The target is a DUF6166 domain-containing protein from the Bacillus cereus group.

Target sequence: MIAVKLSRTKDGDAVVEGVEHKMKYHSPSGFEFGYGGSGPADLAYNILLKYVKNMDIISTKYQQFKWDVIAAIPETGGVITVETIRDWVKVNIPEVDVDTLTWG

Starting minibinder sequence: MKKKRYRAAIEDRKTGERFIKEYASYEELLKEFIDKNVITLVDLETGIVYFLGDLYTKEEYERVLNR

Predicted starting complex, target first:
Amino acid sequence: MIAVKLSRTKDGDAVVEGVEHKMKYHSPSGFEFGYGGSGPADLAYNILLKYVKNMDIISTKYQQFKWDVIAAIPETGGVITVETIRDWVKVNIPEVDVDTLTWG
Amino acid sequence: MKKKRYRAAIEDRKTGERFIKEYASYEELLKEFIDKNVITLVDLETGIVYFLGDLYTKEEYERVLNR
């Protein structure tokens, strides 16, 4: 199941589908991917916020999600599945029981 | 000039250093499992992102890729 789809316009602007930019801590101008910057940090935060829904936990983990997943995505884009996010949370946020979360 | 198939986020187990690297084949990628963690893998043909984190064996890795 696709959770997040990442692409670019012909001008190179990031297009991110499947997650809202609810928390704008680092980049008021929007999401980015493919490197370890401000837009990627906000993307990582807001992806985790959609599923984990505990801001205290997310605040300690989103930079790792940025480096593990978001920065690895090629500039041409990619697809993050629900399974990928769930597997990452299971390993890196063991204090959360992934079976109690909503993945749909 | 080889076309790359895989893009990986990698962590060196000894130093903790992280880097992004691309590989033309699965066989070239497999060499990294000797002394590094392949954290995330992107199949550049499909765009699908895989988290491999604590999957240290070839069997575990292949199970994720084949699901």

Every structure and binding effect described here is a computational prediction, not a measurement.

## Round 1: Ile20→Phe

After Ile20→Phe, in the binder's second strand, the predicted affinity is about the same. Isoleucine rests against target Ala72, and the larger ring also reaches Ala71. Small losses of packing at binder Arg7 and Val49 may offset that gain. The starting sequence remains the working design.

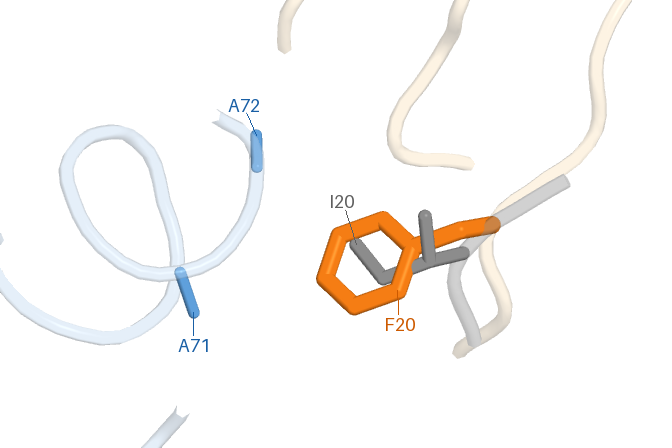
Ile20→Phe beside target Ala71 and Ala72, with the old side chain gray, the new one orange and target residues blue. These views use one predicted model apiece and draw its polar contacts as dashes; the discussion ignores those that don't recur across predictions.

## Round 2: Val49→Gly

Val49→Gly, in the fourth strand, is predicted to disfavor complex formation. Valine lies against target Val79 and Ile80 and shares a backbone hydrogen bond with Val79. Glycine keeps only a backbone bond to target Thr84, perhaps because its flexibility loosens the strand pairing. Valine stays.

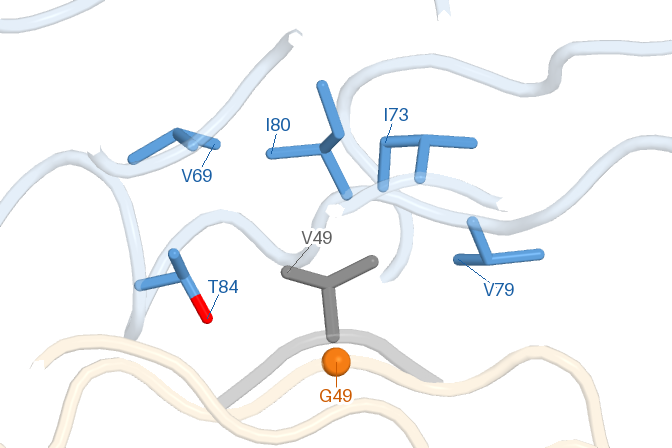
Val49→Gly with target Val79, Ile80 and Thr84.

## Round 3: Arg7→Val

For Arg7→Val, in the first strand, the computed effect on binding is unfavorable. Arginine hydrogen-bonds to the backbone of target Ala72 and lies against Ala72 and Pro74. The short valine side chain cannot donate a hydrogen bond and only grazes Ala72, which probably explains the loss. The mutation is dropped.

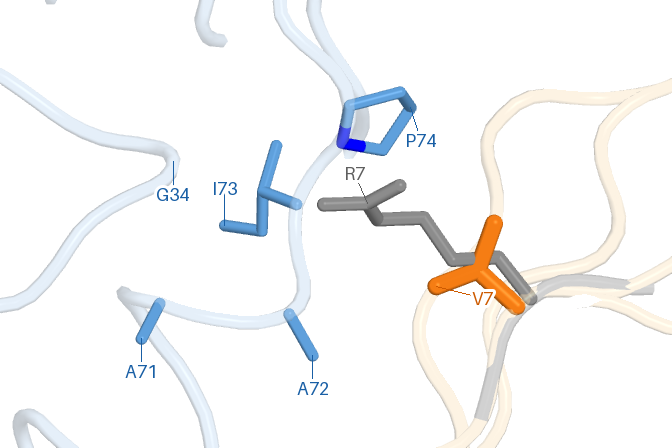
Arg7→Val with target Ala72, Ile73 and Pro74.

## Round 4: Arg18→Ile

The binder bearing Arg18→Ile is predicted to engage the target less tightly than the working design does. From the second strand, arginine forms a salt bridge with target Asp68. Uncharged isoleucine merely brushes Trp67 and Asp68, suggesting that the charge pairing matters. Arginine is retained.

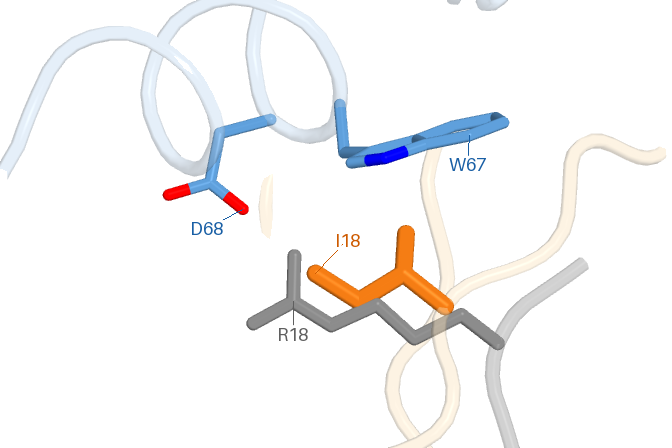
Arg18→Ile with target Trp67 and Asp68.

## Round 5: Phe51→Gln

As a variant of the working design, Phe51→Gln is predicted to be a far weaker binder and is discarded. This fourth-strand phenylalanine covers Asp87, Trp88 and Val91 on a target helix. Glutamine loses Val91, and the salt bridge from binder Arg67 to target Asp87 also disappears. A polar amide seems poorly suited to this largely nonpolar patch.

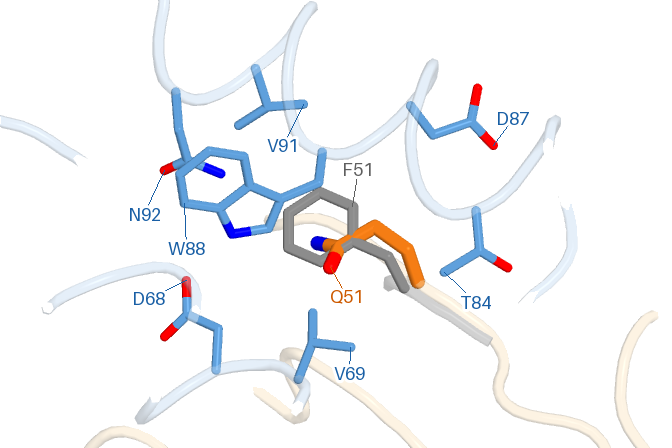
Phe51→Gln with target Asp87, Trp88 and Val91.

## Round 6: Val49→Pro, Asp54→Glu and Arg67→Asn

With Val49→Pro and the loop mutations Asp54→Glu and Arg67→Asn, the predicted binding outlook is strongly negative. Proline has no amide hydrogen, and the backbone bond to target Val79 is lost. Glu54 gives up a faint contact with target Val91, and Asn67 loses the bridge to Asp87. These effects cannot be separated, and none of the mutations is kept.

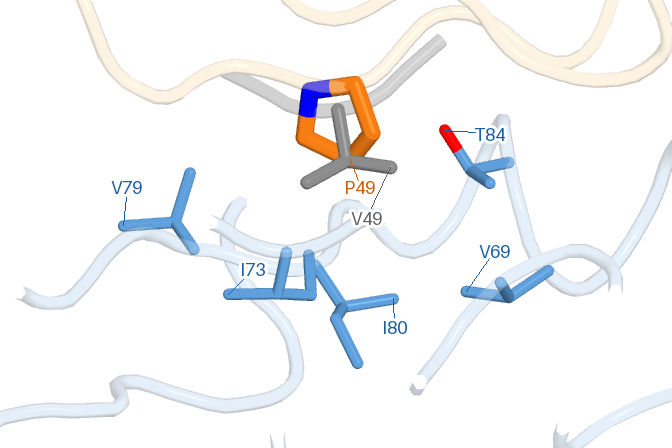
Val49→Pro with target Ile73, Val79 and Thr84.

## Round 7: Arg7→Ala

After Arg7→Ala, the predicted affinity is far lower, so the working design stands. A methyl group replaces neither the hydrogen bond to target Ala72 nor the packing against Pro74. Alanine makes no lasting contact and fares worse than valine did, suggesting that this position needs reach.

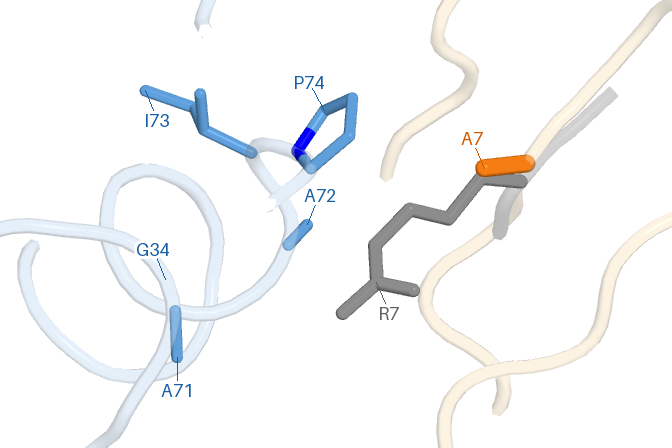
Arg7→Ala with target Ala72, Ile73 and Pro74.

## Round 8: Val49→Ala

Val49→Ala is expected to leave complex formation essentially unaffected and is not adopted. Like glycine, alanine gives up the packing against target Val79 and Ile80, while binder Arg7 gains hydrogen bonds and Arg67 loses its salt bridge. Unlike glycine, it preserves the backbone bond to Val79. The comparison suggests that strand pairing matters more here than side-chain bulk.

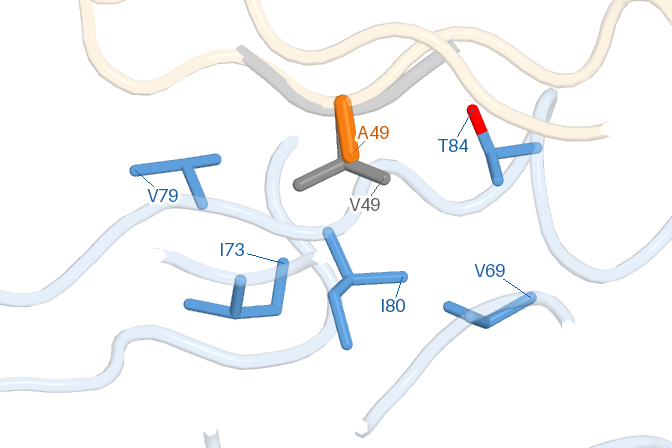
Val49→Ala with target Val79, Ile80 and Thr84.

## Round 9: Ala9→Tyr, Val49→Thr and Arg67→Asn

Evaluated together, Ala9→Tyr, Val49→Thr and Arg67→Asn have an unfavorable predicted effect on binding. In the first strand, Tyr9 settles against target Trp67 and Asp68, which alanine hardly reached. Thr49 keeps the strand pairing but trades nonpolar packing for another hydrogen bond to target Val79, and Asn67 forfeits the bridge to Asp87. No single mutation can be blamed, and all are set aside.

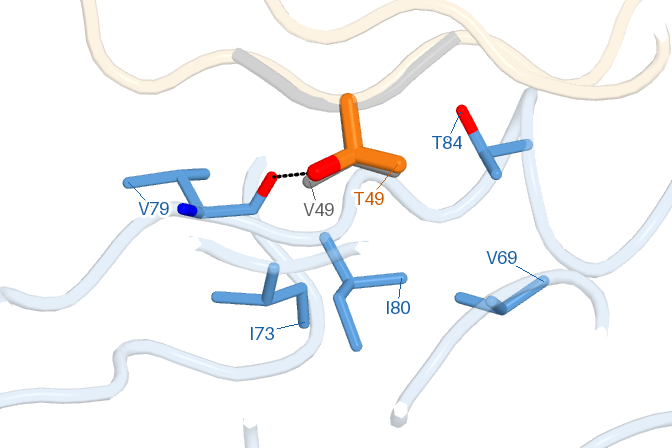
Val49→Thr with target Val79, Ile80 and Thr84.

## Round 10: Arg7→Tyr, Thr40→Asn and Tyr50→Met

The binder bearing Arg7→Tyr, Thr40→Asn and Tyr50→Met is predicted to engage the target far less tightly and is rejected. In the working design, Arg7 and third-strand Thr40 hydrogen-bond to the target backbone at Ala72 and Asp68, respectively, while Tyr50 only skims Thr84. The variant cannot be placed reliably on the target, so disruption of those bonds is only a conjecture.

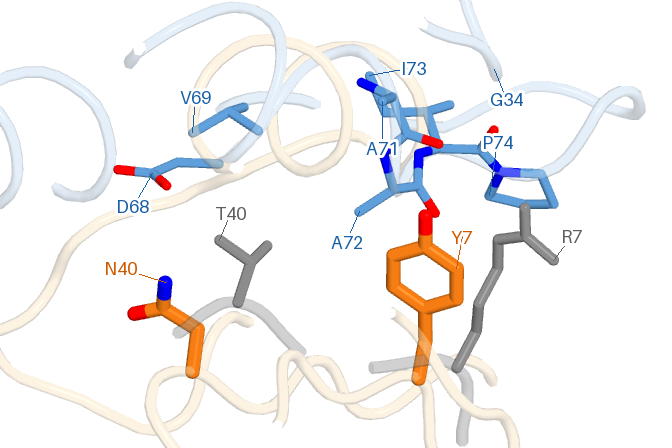
Arg7→Tyr and Thr40→Asn, laid onto the earlier design's pose, with target Asp68, Ala72 and Pro74.

## Round 11: Asn37→Gln

The Asn37→Gln variant is predicted to be a stronger binder and becomes the working design. The mutation lengthens a third-strand side chain by one methylene group, yet neither amide makes sustained contact with the target. Elsewhere, binder Arg7 loses its packing against target Ala72. The contacts do not explain the gain.

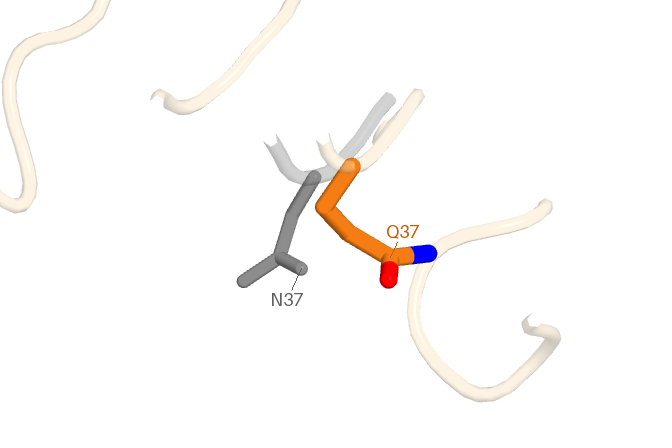
Asn37→Gln, with no target residue near enough to draw.

## Round 12: Gly47→Ser

For Gly47→Ser, in the fourth strand, the predicted binding outlook is negative, and glycine stays. Both residues make the same backbone hydrogen bond with target Val79, so there is no evident local cause. The bridge between binder Arg67 and target Asp87 disappears, although that loss was tolerated in round 8.

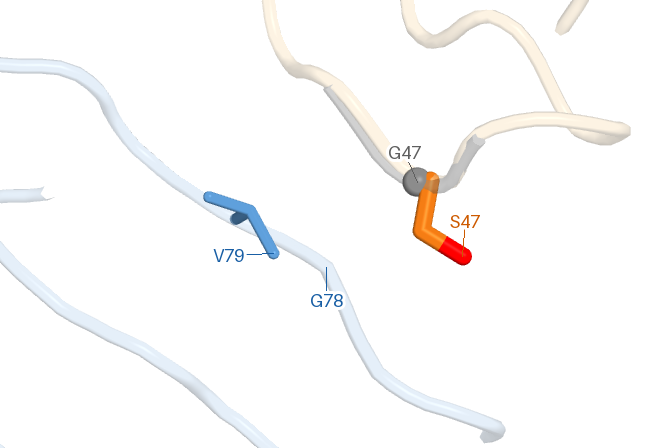
Gly47→Ser with target Gly78 and Val79.

## Round 13: Phe51→Met

After Phe51→Met, the computed affinity is far lower. Methionine still touches target Asp87, Trp88 and Val91, but packing shifts elsewhere, with binder Val49 no longer resting on target Ile73 and Val79. Hydrophobicity alone appears insufficient: a flexible chain may not seat the strand as a flat, rigid ring does. Phenylalanine is retained.

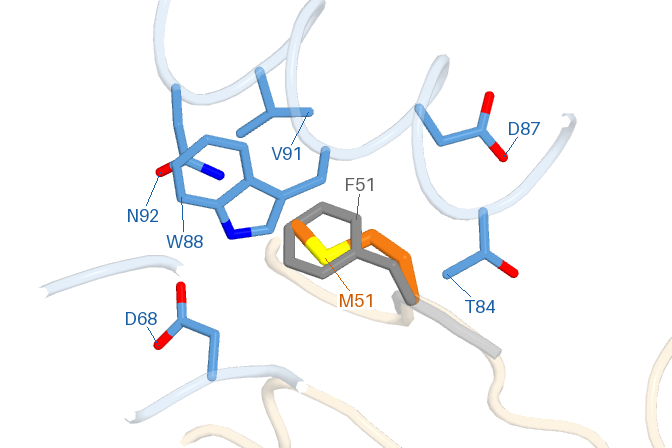
Phe51→Met with target Asp87, Trp88 and Val91.

## Round 14: Arg7→His

Arg7→His is predicted to favor complex formation and joins the working design. Histidine preserves what valine and alanine lost: the hydrogen bond to the backbone of target Ala72 and the packing against Pro74. Matching contacts do not explain an improvement, though a side chain with fewer rotatable bonds may cost less to hold in place.

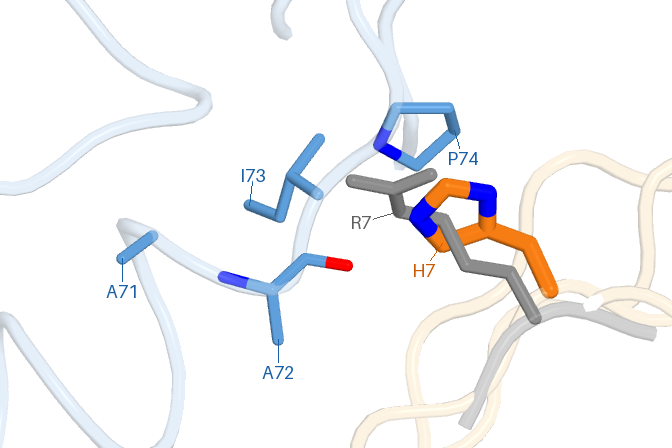
Arg7→His with target Ala72, Ile73 and Pro74.

## Round 15: Val64→Ile

For Val64→Ile, in the binder's second helix, the computed effect on binding is strongly unfavorable. Valine makes only glancing contact with target Asp87, and isoleucine makes none that persists. So small a difference does not account for so large a loss. The working design is unchanged.

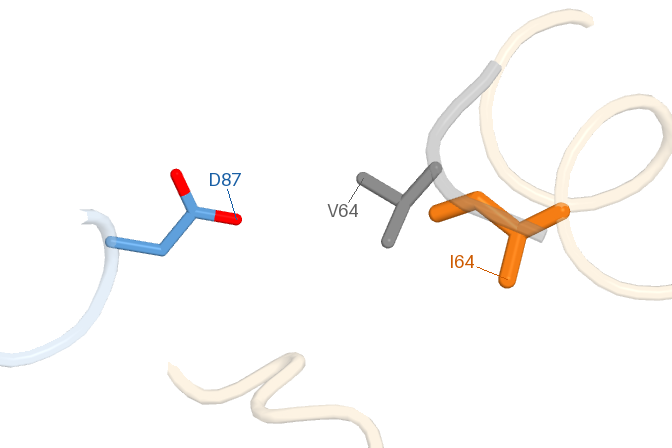
Val64→Ile with target Asp87.

## Round 16: Lys36→Ser, Asp54→Gly and Tyr56→His

The binder bearing Lys36→Ser, Asp54→Gly and Tyr56→His is predicted to engage the target more tightly than the working design does, and all three are carried forward. Position 36 in the third strand and position 56 in a loop have no stable target contact before or after. Gly54 touches target Val91 less than aspartate did. Removing a charge beside that nonpolar residue might help, but no mutation can be credited individually.

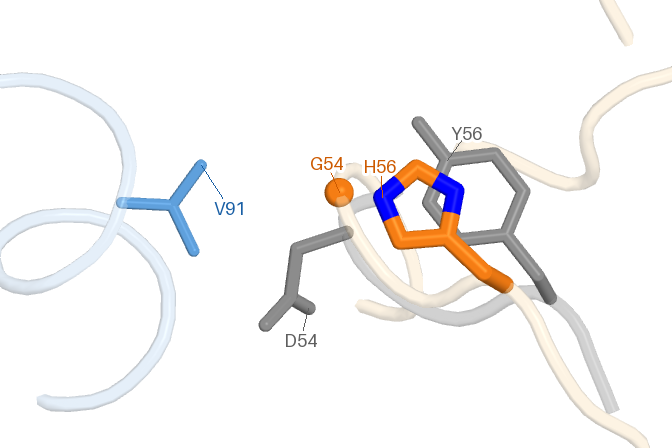
Asp54→Gly and Tyr56→His with target Val91.

## Round 17: Gly47→Leu

As a variant of the working design, Gly47→Leu is predicted to bind about equally well and is not taken up. The backbone bond to target Val79 persists, and the new side chain adds no packing. Tolerance of leucine argues against simple crowding as the reason for the earlier result with serine.

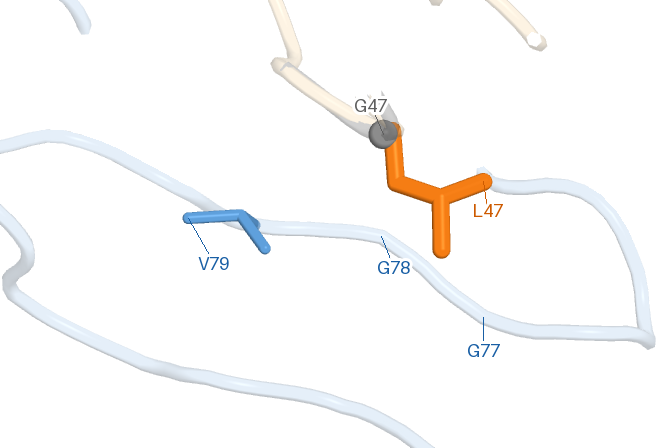
Gly47→Leu with target Gly77, Gly78 and Val79.

## Round 18: Phe51→Trp

For Phe51→Trp, the modelled binding outlook is negative. Tryptophan meets the same target residues, Asp87, Trp88 and Val91, so the difference may lie in how its larger ring fits. The penalty is smaller than with glutamine or methionine, consistent with a preference for an aromatic group of phenylalanine's size. Phe51 remains.

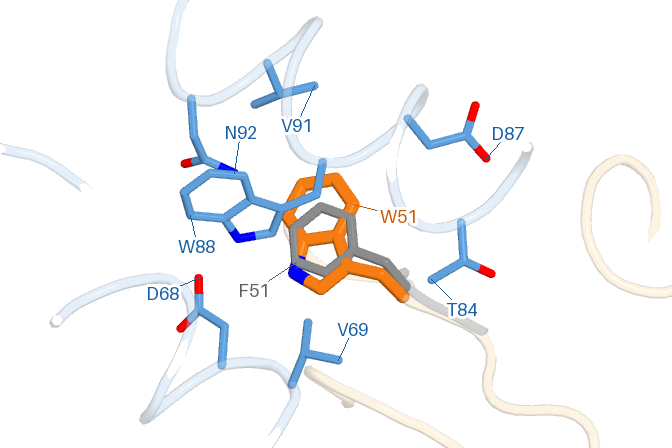
Phe51→Trp with target Asp87, Trp88 and Val91.

## Round 19: Arg67→Tyr

After Arg67→Tyr, the predicted affinity is lower. The binder's C-terminal arginine lies against target Glu83 and forms a salt bridge with Asp87, whereas tyrosine holds neither contact. This acidic part of the helix probably prefers a positive partner, and arginine is kept.

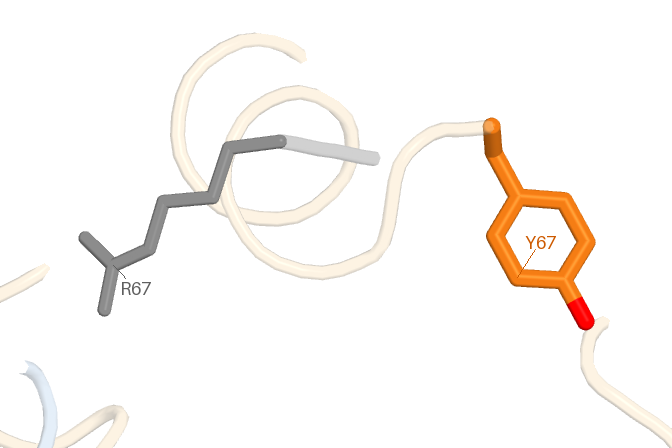
Arg67→Tyr, with the old binder laid onto the new pose and no target residue near enough to draw.

## The final design and what the target wants

The best design is the one from round 16, carrying Arg7→His, Lys36→Ser, Asn37→Gln, Asp54→Gly and Tyr56→His. It is predicted to bind far better than the starting sequence, and its interface is modelled with confidence.

Final sequence: MKKKRYHAAIEDRKTGERFIKEYASYEELLKEFIDSQVITLVDLETGIVYFLGGLHTKEEYERVLNR

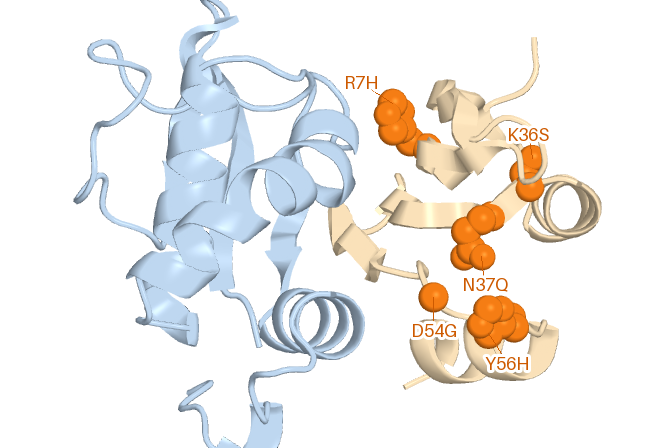
The final complex, with the target pale blue, the binder pale orange and side chains that differ from the start as orange spheres.

The predictions favor a binder that pairs its fourth strand with target Val79 through the backbones of positions 47 and 49. Glycine or leucine serves at 47, and valine or alanine at 49. Binder position 51 is best filled by phenylalanine, set against target Trp88 and Val91. Position 7 calls for a hydrogen-bond donor that reaches the backbone of target Ala72 while lying against Pro74, with histidine preferred to arginine.

Arginines at binder positions 18 and 67 complement target Asp68 and Asp87. Binder Ile39, Thr40 and Val42 complete the interface over target Asp68, Ala72 and Pro74, although none is varied alone.

The predictions disfavor short nonpolar side chains at 7, serine at 47, loss of backbone pairing at 49, every tested replacement of Phe51, isoleucine at 64 and removal of either bridging arginine. They also reward some mutations with little or no target contact, so positions beyond the interface are worth exploring.